Engineer: The target is an STN domain-containing protein from Acinetobacter, possibly just one domain of it: MKKLACVLLLSLMATNTFAMPEYRTEMQERLKASKKLSFDFESGIAVGRVLGLFENYFGNINIIYDPKVDQDKEITIDTGFNNGLVTFEKVLHRANLQYQVVGPNTIKILPK

The starting nanobody, numbered sequentially along the chain: QVQLVESGGGLVQAGGSLRLSCAASGSISRILDMGWYRQAPGKQRELVAVIATEGFRVYADSVEGRSTISSDNAKNTVYLQLSSLKPEDTAVYYCNARVPGPLDPSITLDYWGQGTQVTVSS

Here is the predicted structure of the unmutated complex.
């Protein structure tokens, strides 16, 4: 009993020590492995709307926003046919935004 | 509360073209985007193209250079023009509309049409 409990605690501690850094790398790999899509909006569209569409079409991700992010900021962009990571980073760059991965399926959008 | 009716499918020879139509009715004022998906026998349903009410478009890699999605908002109708058709494009094509939930707008509801068969012969 006590030796089993010690092993379980060590396993849990080892798992928890890599949670945050591993989430970002894992998310980036998931986005790289996605099907290529082309996002084409020559007219201005709110960045929050674009990221909502991205959330819907690039898989099991949940996007949340820092309160300072202006989700109504309009952007234009032509991404070409690219994987989800390239596409995501192009959208954020055009909108002057950055991101943190804050869970295994959760991205937080931040101002630069 | 949204009904979608597809039309325009059929049998076409390789290299040919088809235009699919999807007319939306019912509680349509809240539609965020409409699009086309397809499913071939034994395969998972896959995205073909989406158009948002703002005119924003998304296309899947598999139809690069061979598809155009457009809308006629006055008729609440979305069109998918397919060209240079290949036998690999044979599938049932489904129209989709996405709508915010009526009681909780953070939830998105999907509405689907019955599908229209596209068959491309060699």
């Amino acid at each position: 009993m006590k030796k089993l409990a010690c092993v379980l605690l060590l396993s849990l501690m080892a798992t928890n020590t890599f949670a945050m850094p591993e989430y970002r790398t894992e998310m980036q790999e998931r986005l790289k492995a996605s099907k290529k899509l082309s996002f084409d909006f020559e007219s201005g569209i709110a960045v929050g709307r674009v990221l909502g569409l991205f959330e819907n079409y690039f898989g099991n991700i949940n996007i949340i926003y820092d309160p300072k992010v202006d989700q109504d900021k309009e952007i234009t962009i032509d991404t070409g046919f690219n994987n989800g990571l390239v596409t995501f980073e192009k959208v954020l760059h055009r909108a002057n935004l950055q991101y943190q991965v804050v869970g295994p399926n959760t991205i937080k959008i931040l101002p630069k | 509360q949204v009904q979608l009716v597809e039309s325009g499918g059929g049998l076409v020879q390789a290299g040919g073209s088809l235009r699919l139509s999807c007319a939306a009715s019912g509680s349509i004022s809240r539609i965020l985007d409409m699009g086309w998906y397809r499913q071939a026998p034994g395969k998972q349903r896959e995205l073909v193209a989406v158009i948002a009410t703002e005119g924003f478009r998304v296309y899947a890699d598999s139809v690069e250079g061979r598809s155009t999605i457009s809308s006629d908002n006055a008729k609440n109708t979305v069109y998918l023009q397919l060209s240079s058709l290949k036998p690999e494009d044979t599938a049932v094509y489904y129209c989709n509309a996405r709508v915010p939930g009526p009681l909780d707008p953070s939830i998105t509801l999907d509405y689907w049409g019955q599908g229209t068969q596209v068959t491309v012969s060699s």

Analyst: Every structure and outcome here is a prediction from a modeled interface, not a measurement.

Engineer: The first trial is F56R, in the binder's CDR2. How does it fare?

Analyst: It is inferior by the score. In the parent, F56 lies against the target's F39, D40, F41, I45 and L53, a mostly hydrophobic patch. With arginine, the model finds no reliable binding pose. Putting a charged group among those oily side chains is probably costly, even with D40 nearby.

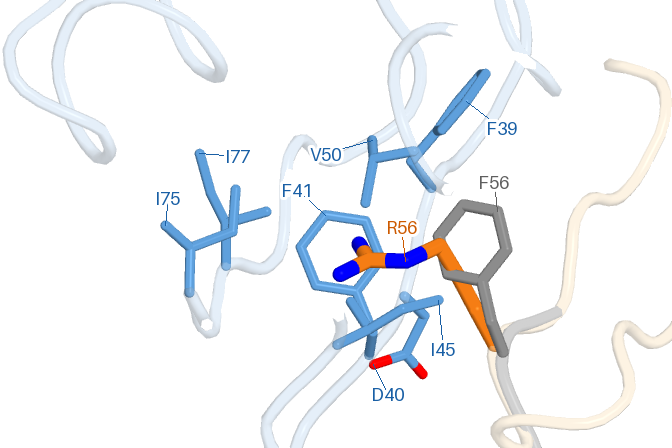
F56R laid onto the parent's pose near target F39, F41 and I45, with the old side chain gray, the new one orange and target residues blue. In every panel, a dashed line is a polar contact in that particular model; some don't hold up in repeat predictions, and the text doesn't count them.

Engineer: What about its neighbor, with R57S?

Analyst: That underperforms in silico. The binder's R57 makes a backbone-to-backbone hydrogen bond with D40, on a target strand. Serine could in principle keep that bond, yet the variant cannot be placed with confidence. The lost positive charge near the acidic D40 may matter, though the backbone contact alone doesn't explain the result.

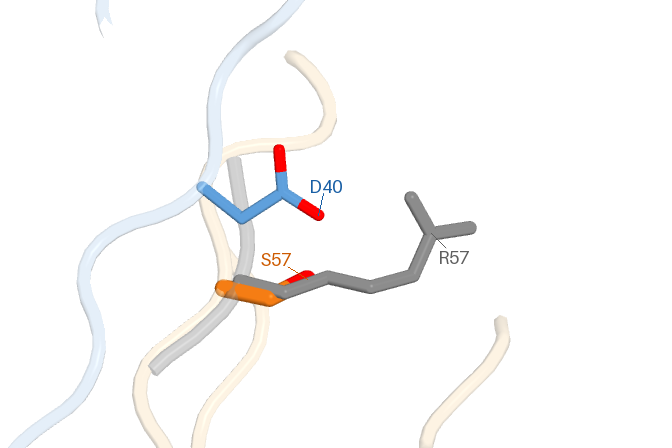
R57S laid onto the parent's pose, beside target D40.

Engineer: And D33V, in CDR1?

Analyst: The mutation is predicted to be harmful. The parent's D33 forms a salt bridge with R49 on the target's helix. Valine has no charge to offer that arginine, which may be why no dependable pose emerges.

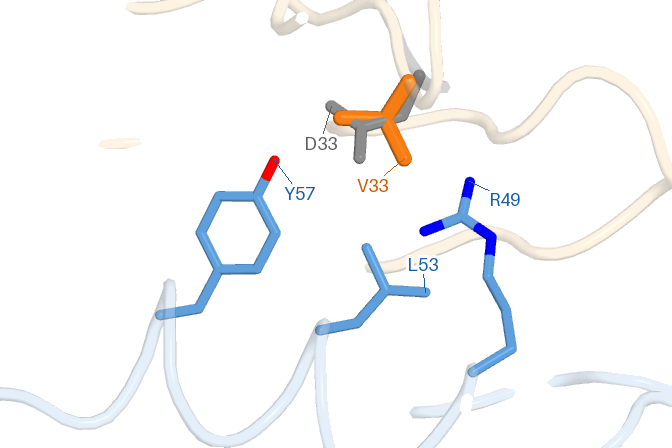
D33V laid onto the parent's pose, with target R49, L53 and Y57.

Engineer: What does E54L do in CDR2?

Analyst: By the score, it is inferior. The binder's E54 rests against the target's I45 and R49 and also forms a salt bridge with R49. Leucine could supply the nonpolar contact but not the charge, and the docking becomes uncertain. That suggests R49 is best met by acidic groups from both CDR1 and CDR2.

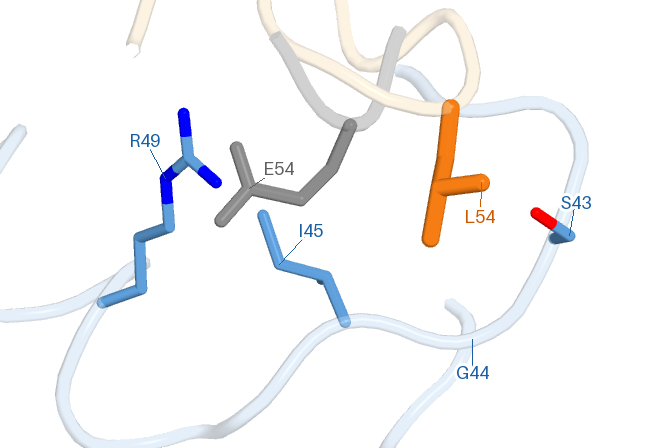
E54L with target S43, G44, I45 and R49.

Engineer: How about P100G, in CDR3?

Analyst: It outperforms the parent in silico by a wide margin. Neither proline nor glycine holds a steady contact with the target, so the effect seems indirect. The binder's F56 now reaches target I77 and its R57 gains a salt bridge with target D40, while its R98 stops packing against target Y57. Replacing rigid proline with flexible glycine may let CDR3 relax and the binder settle more snugly. P100G is carried forward in the new parent.

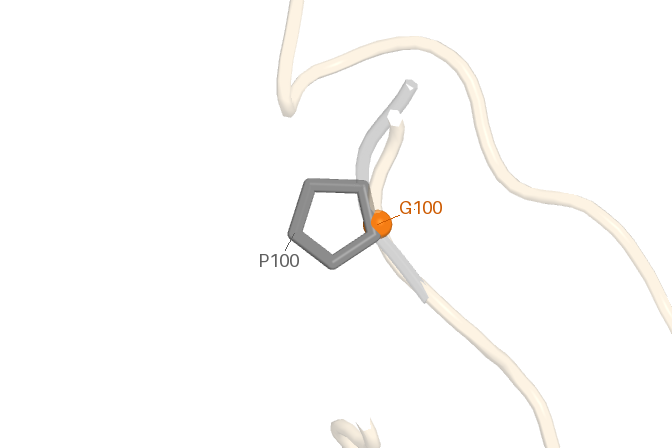
P100G, with no target residue close enough to be drawn.

Engineer: Further along that loop, what happens with L103R?

Analyst: It is predicted to be harmless, about level with the parent, and is not kept. Neither side chain touches the target consistently. Some contacts elsewhere drop out, including binder E54 with target I45 and binder R57 with target E42, at no evident cost. This position seems to lie outside the working interface.

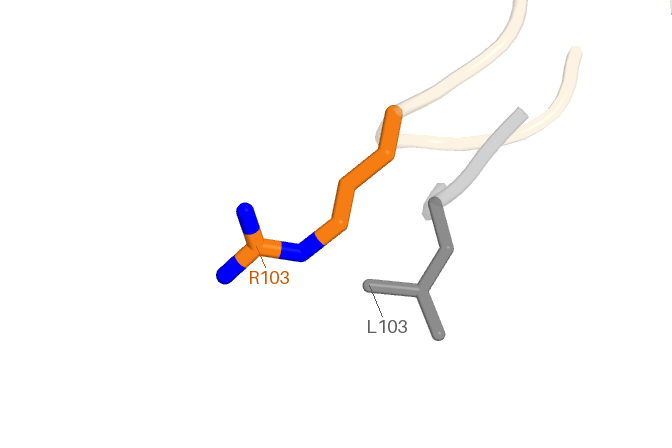
L103R, with no target residue within drawing range.

Engineer: And R98L, nearer the start of CDR3?

Analyst: That variant is far inferior by the score. The parent's R98 packs against target N56 and sits close to target R49, so removing a like charge might look attractive. But leucine only grazes N56, and the binder's E54 and F56 lose their contacts with target I45 and V50, respectively. Arginine's reach, or its support of the surrounding loops, apparently outweighs any repulsion.

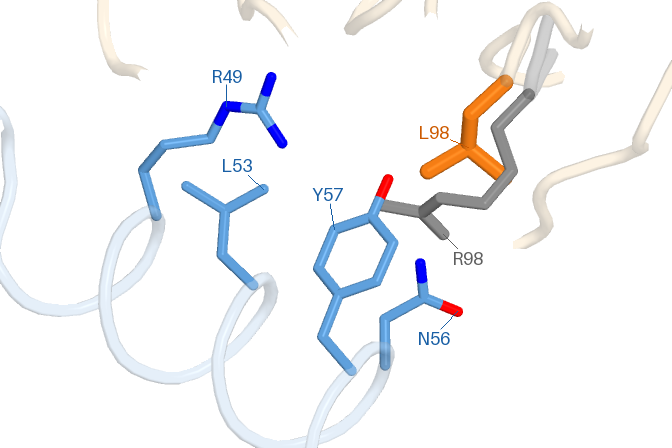
R98L with target R49, L53, N56 and Y57.

Engineer: Back in CDR2, how does G55T turn out?

Analyst: It underperforms badly in silico. The binder's G55 only brushes the target's D40 and F41, but with threonine there is no convincing pose. Glycine fits tight spaces and allows backbone angles that other residues resist. Either property could matter here, between the interface residues E54 and F56.

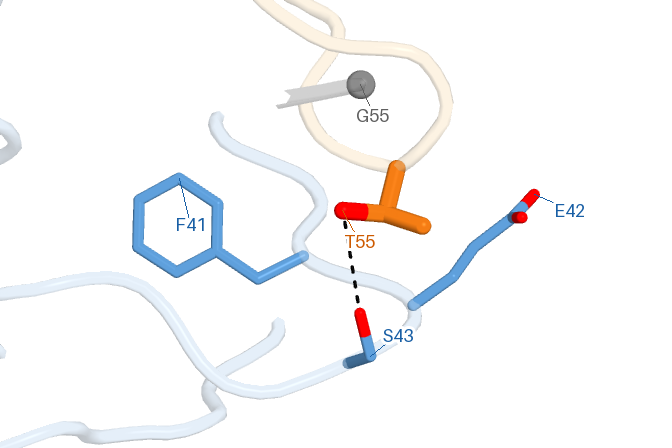
G55T with target F41, E42 and S43.

Engineer: What is the prediction for D33A?

Analyst: Very harmful. In this parent, D33 both pairs with the charge of target R49 and hydrogen-bonds to target Y57. Alanine can do neither, and the model loses confidence in where the binder sits. Since alanine is small, crowding is an unlikely cause, and the missing carboxylate is what it has in common with valine.

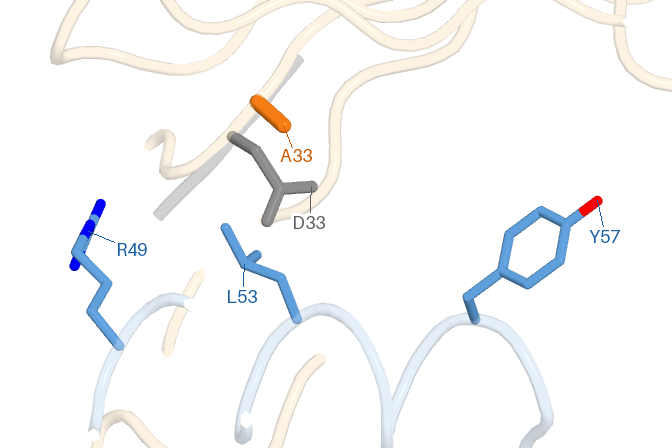
D33A with target R49, L53 and Y57.

Engineer: What does G55F give?

Analyst: A design that is much inferior by the score. Glycine's light touch on target D40 and F41 gives way to no trustworthy pose at all. An aromatic ring might seem a natural partner for F41, but the position apparently takes it no better than it takes threonine.

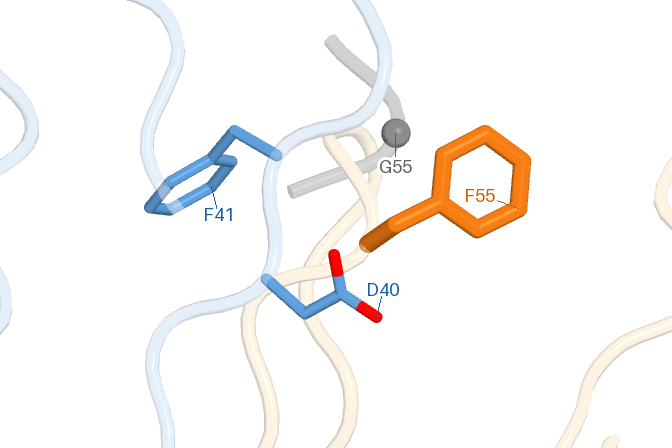
G55F beside target D40 and F41.

Engineer: And Y59M, at the end of CDR2?

Analyst: This one is predicted to be helpful. Like tyrosine, methionine makes a backbone-to-backbone hydrogen bond with target S38 and packs against target F81. The partners are the same, so the contacts don't explain the gain, though a flexible, nonpolar chain may fit F81 more comfortably. The parent now carries Y59M/P100G.

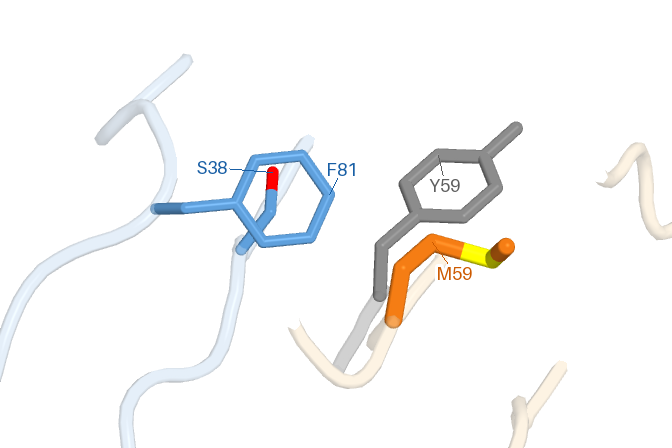
Y59M with target S38 and F81.

Engineer: How does G55L compare with that parent?

Analyst: It underperforms heavily in silico. Where glycine just skims target D40 and F41, leucine leaves the binder without a credible placement. Polar, aromatic and aliphatic replacements all behave alike, which points to a need for glycine's small size or backbone freedom.

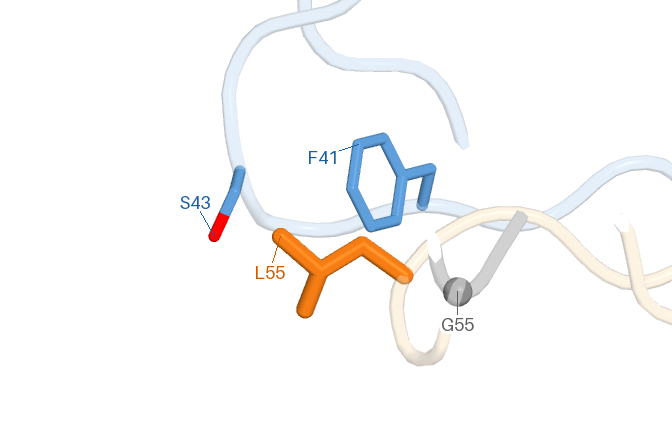
G55L laid onto the parent's pose, with target F41 and S43.

Engineer: What happens with D33N?

Analyst: It is predicted to be strongly harmful. Asparagine has nearly aspartate's shape, yet it keeps neither the salt bridge to target R49 nor the hydrogen bond and packing with target Y57. The whole pose shifts. The binder's L32 loses its backbone hydrogen bond to R49, and its framework L47 leaves target L37 and Y57.

New contacts appear, with binder G55 bonding to the backbone of target D40 and binder F56 moving onto L37 and Y57, but they evidently don't compensate. Together with valine and alanine, this suggests that the negative charge itself anchors the pose.

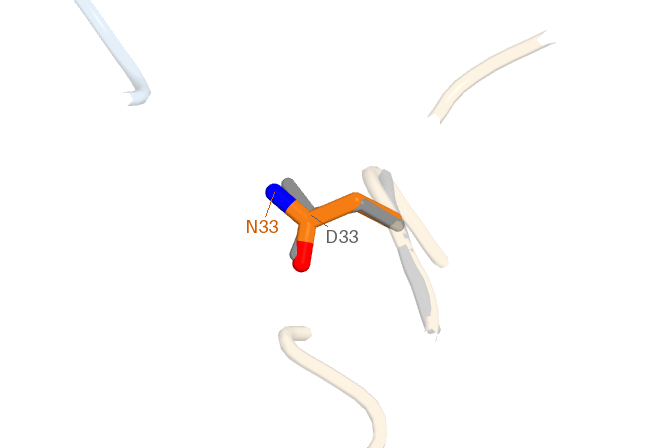
D33N with the old binder laid onto the new pose, and no target residue near enough to be drawn.

Engineer: What about F56Y?

Analyst: By the score it is inferior to the parent. Phenylalanine here contacts the target's F39, D40, F41, I45, V50, L53 and I77, and tyrosine keeps only F41, I45 and L53. CDR1 suffers too, as binder L32 and D33 lose their bonds to target R49 and D33 loses its hydrogen bond to Y57. The added hydroxyl probably keeps the ring from seating fully. Like arginine, it brings polarity and extra length to a hydrophobic pocket.

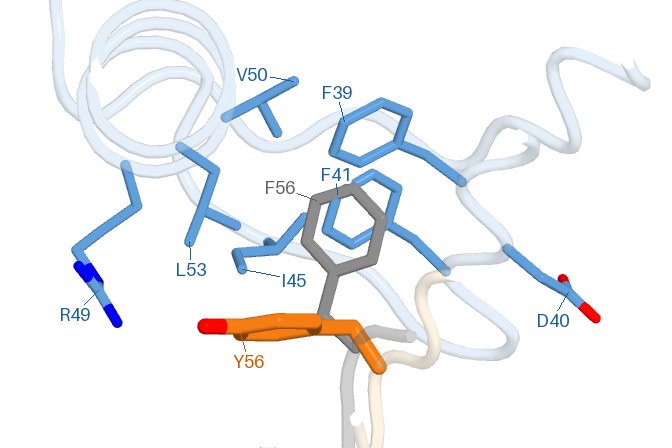
F56Y with target residues including F39, F41, I45, V50 and L53.

Engineer: And D104F, in CDR3?

Analyst: It neither outperforms nor underperforms in silico to any clear degree, so the parent stays. Neither aspartate nor phenylalanine makes a lasting contact with the target. The binder's V58 picks up a contact with target Y57, without apparent benefit. As at position 103, even a drastic change of chemistry seems to count for little away from the interface.

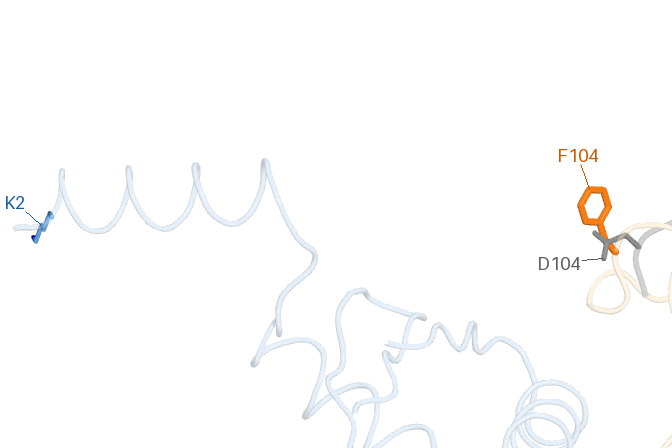
D104F with target K2.

Engineer: What does V58I do in CDR2?

Analyst: It is far superior by the score. Valine packs against L37 and F39 on the target's strand. Isoleucine keeps those and also reaches L53 and Y57 on the helix, while the binder's F56 gives up its contact with target D40. The extra carbon seems to fill a hydrophobic gap between strand and helix, and the branched shape still suits an extended backbone. The parent becomes V58I/Y59M/P100G.

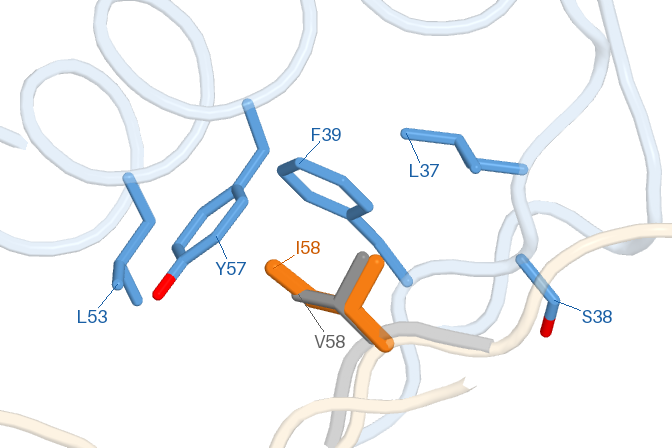
V58I with target L37, S38, F39, L53 and Y57.

Engineer: How does R98I fare in that design?

Analyst: The prediction is that it is harmful. Arginine still packs against target N56 despite the nearby R49, whereas isoleucine makes only glancing contact with target N56 and Y57. As with leucine, a shorter, nonpolar side chain appears unable to do arginine's job, though these trials don't separate length from charge.

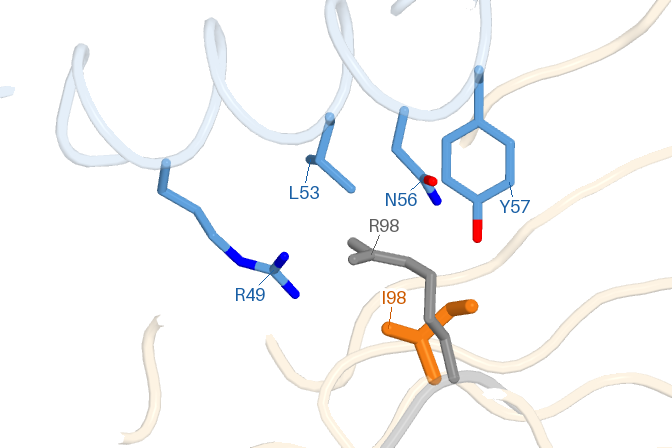
R98I with target R49, L53, N56 and Y57.

Engineer: And E54D?

Analyst: It underperforms by a large margin in silico. Aspartate retains the salt bridge with target R49 but loses glutamate's packing against F41 and R49. The binder's L32 and D33 also lose their bonds to R49, and its F56 comes away from target I77. A new salt bridge between binder R57 and target E42 doesn't make up for that. The shorter acid may reach R49 only by disturbing the arrangement around it. Given the leucine result, both charge and length seem to matter.

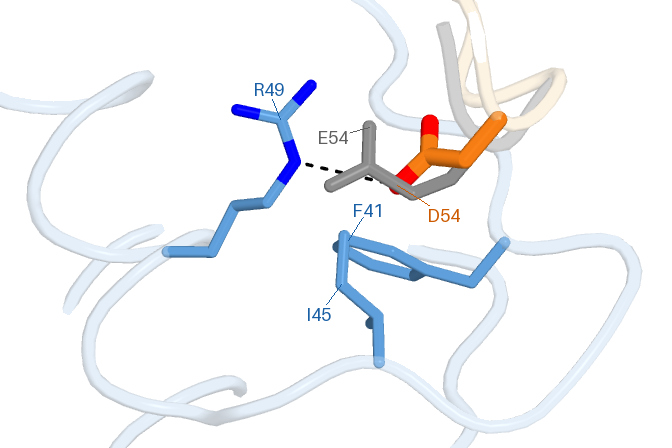
E54D with target F41, I45 and R49.

Engineer: Which design comes out best overall?

Analyst: V58I/Y59M/P100G, which is far superior to the start by the score and has a confidently predicted interface. Its sequence is: QVQLVESGGGLVQAGGSLRLSCAASGSISRILDMGWYRQAPGKQRELVAVIATEGFRIMADSVEGRSTISSDNAKNTVYLQLSSLKPEDTAVYYCNARVGGPLDPSITLDYWGQGTQVTVSS

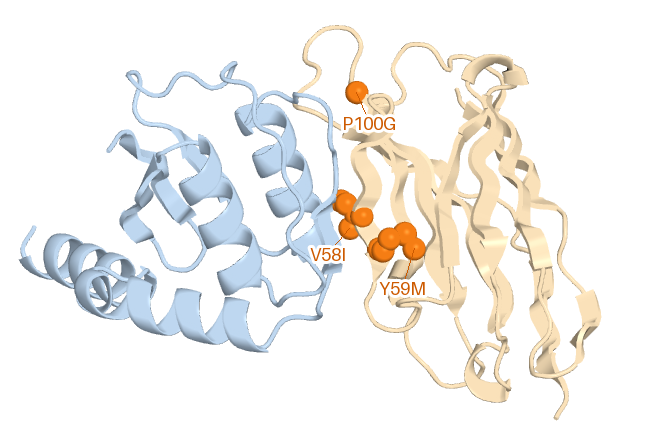
The final complex, with the target pale blue, the binder pale orange and the side chains that differ from the start as orange spheres.

Engineer: So what does this target want from a binder?

Analyst: The predictions favor a hydrophobic center with well-placed charges beside it. The binder's F56 fills the pocket around target F39, F41, I45, V50, L53 and I77, and its I58 spans strand and helix. Binder L47 and V50 add nonpolar contact with target Y57.

Target R49 is best met by aspartate at binder position 33 and glutamate at 54, along with the backbone of L32. The binder's R57, M59 and D61 pair through their backbones with target D40, S38 and K36. Arginine at 57 adds a salt bridge to D40, and methionine at 59 is preferred to tyrosine against target F81. The predictions also favor glycine at binder positions 55 and 100 and arginine at 98, while 103 and 104 tolerate the changes tried.

They weigh against polar groups at 56, neutral residues at 33, a shorter or uncharged residue at 54, serine at 57, added bulk at 55 and short aliphatic side chains at 98.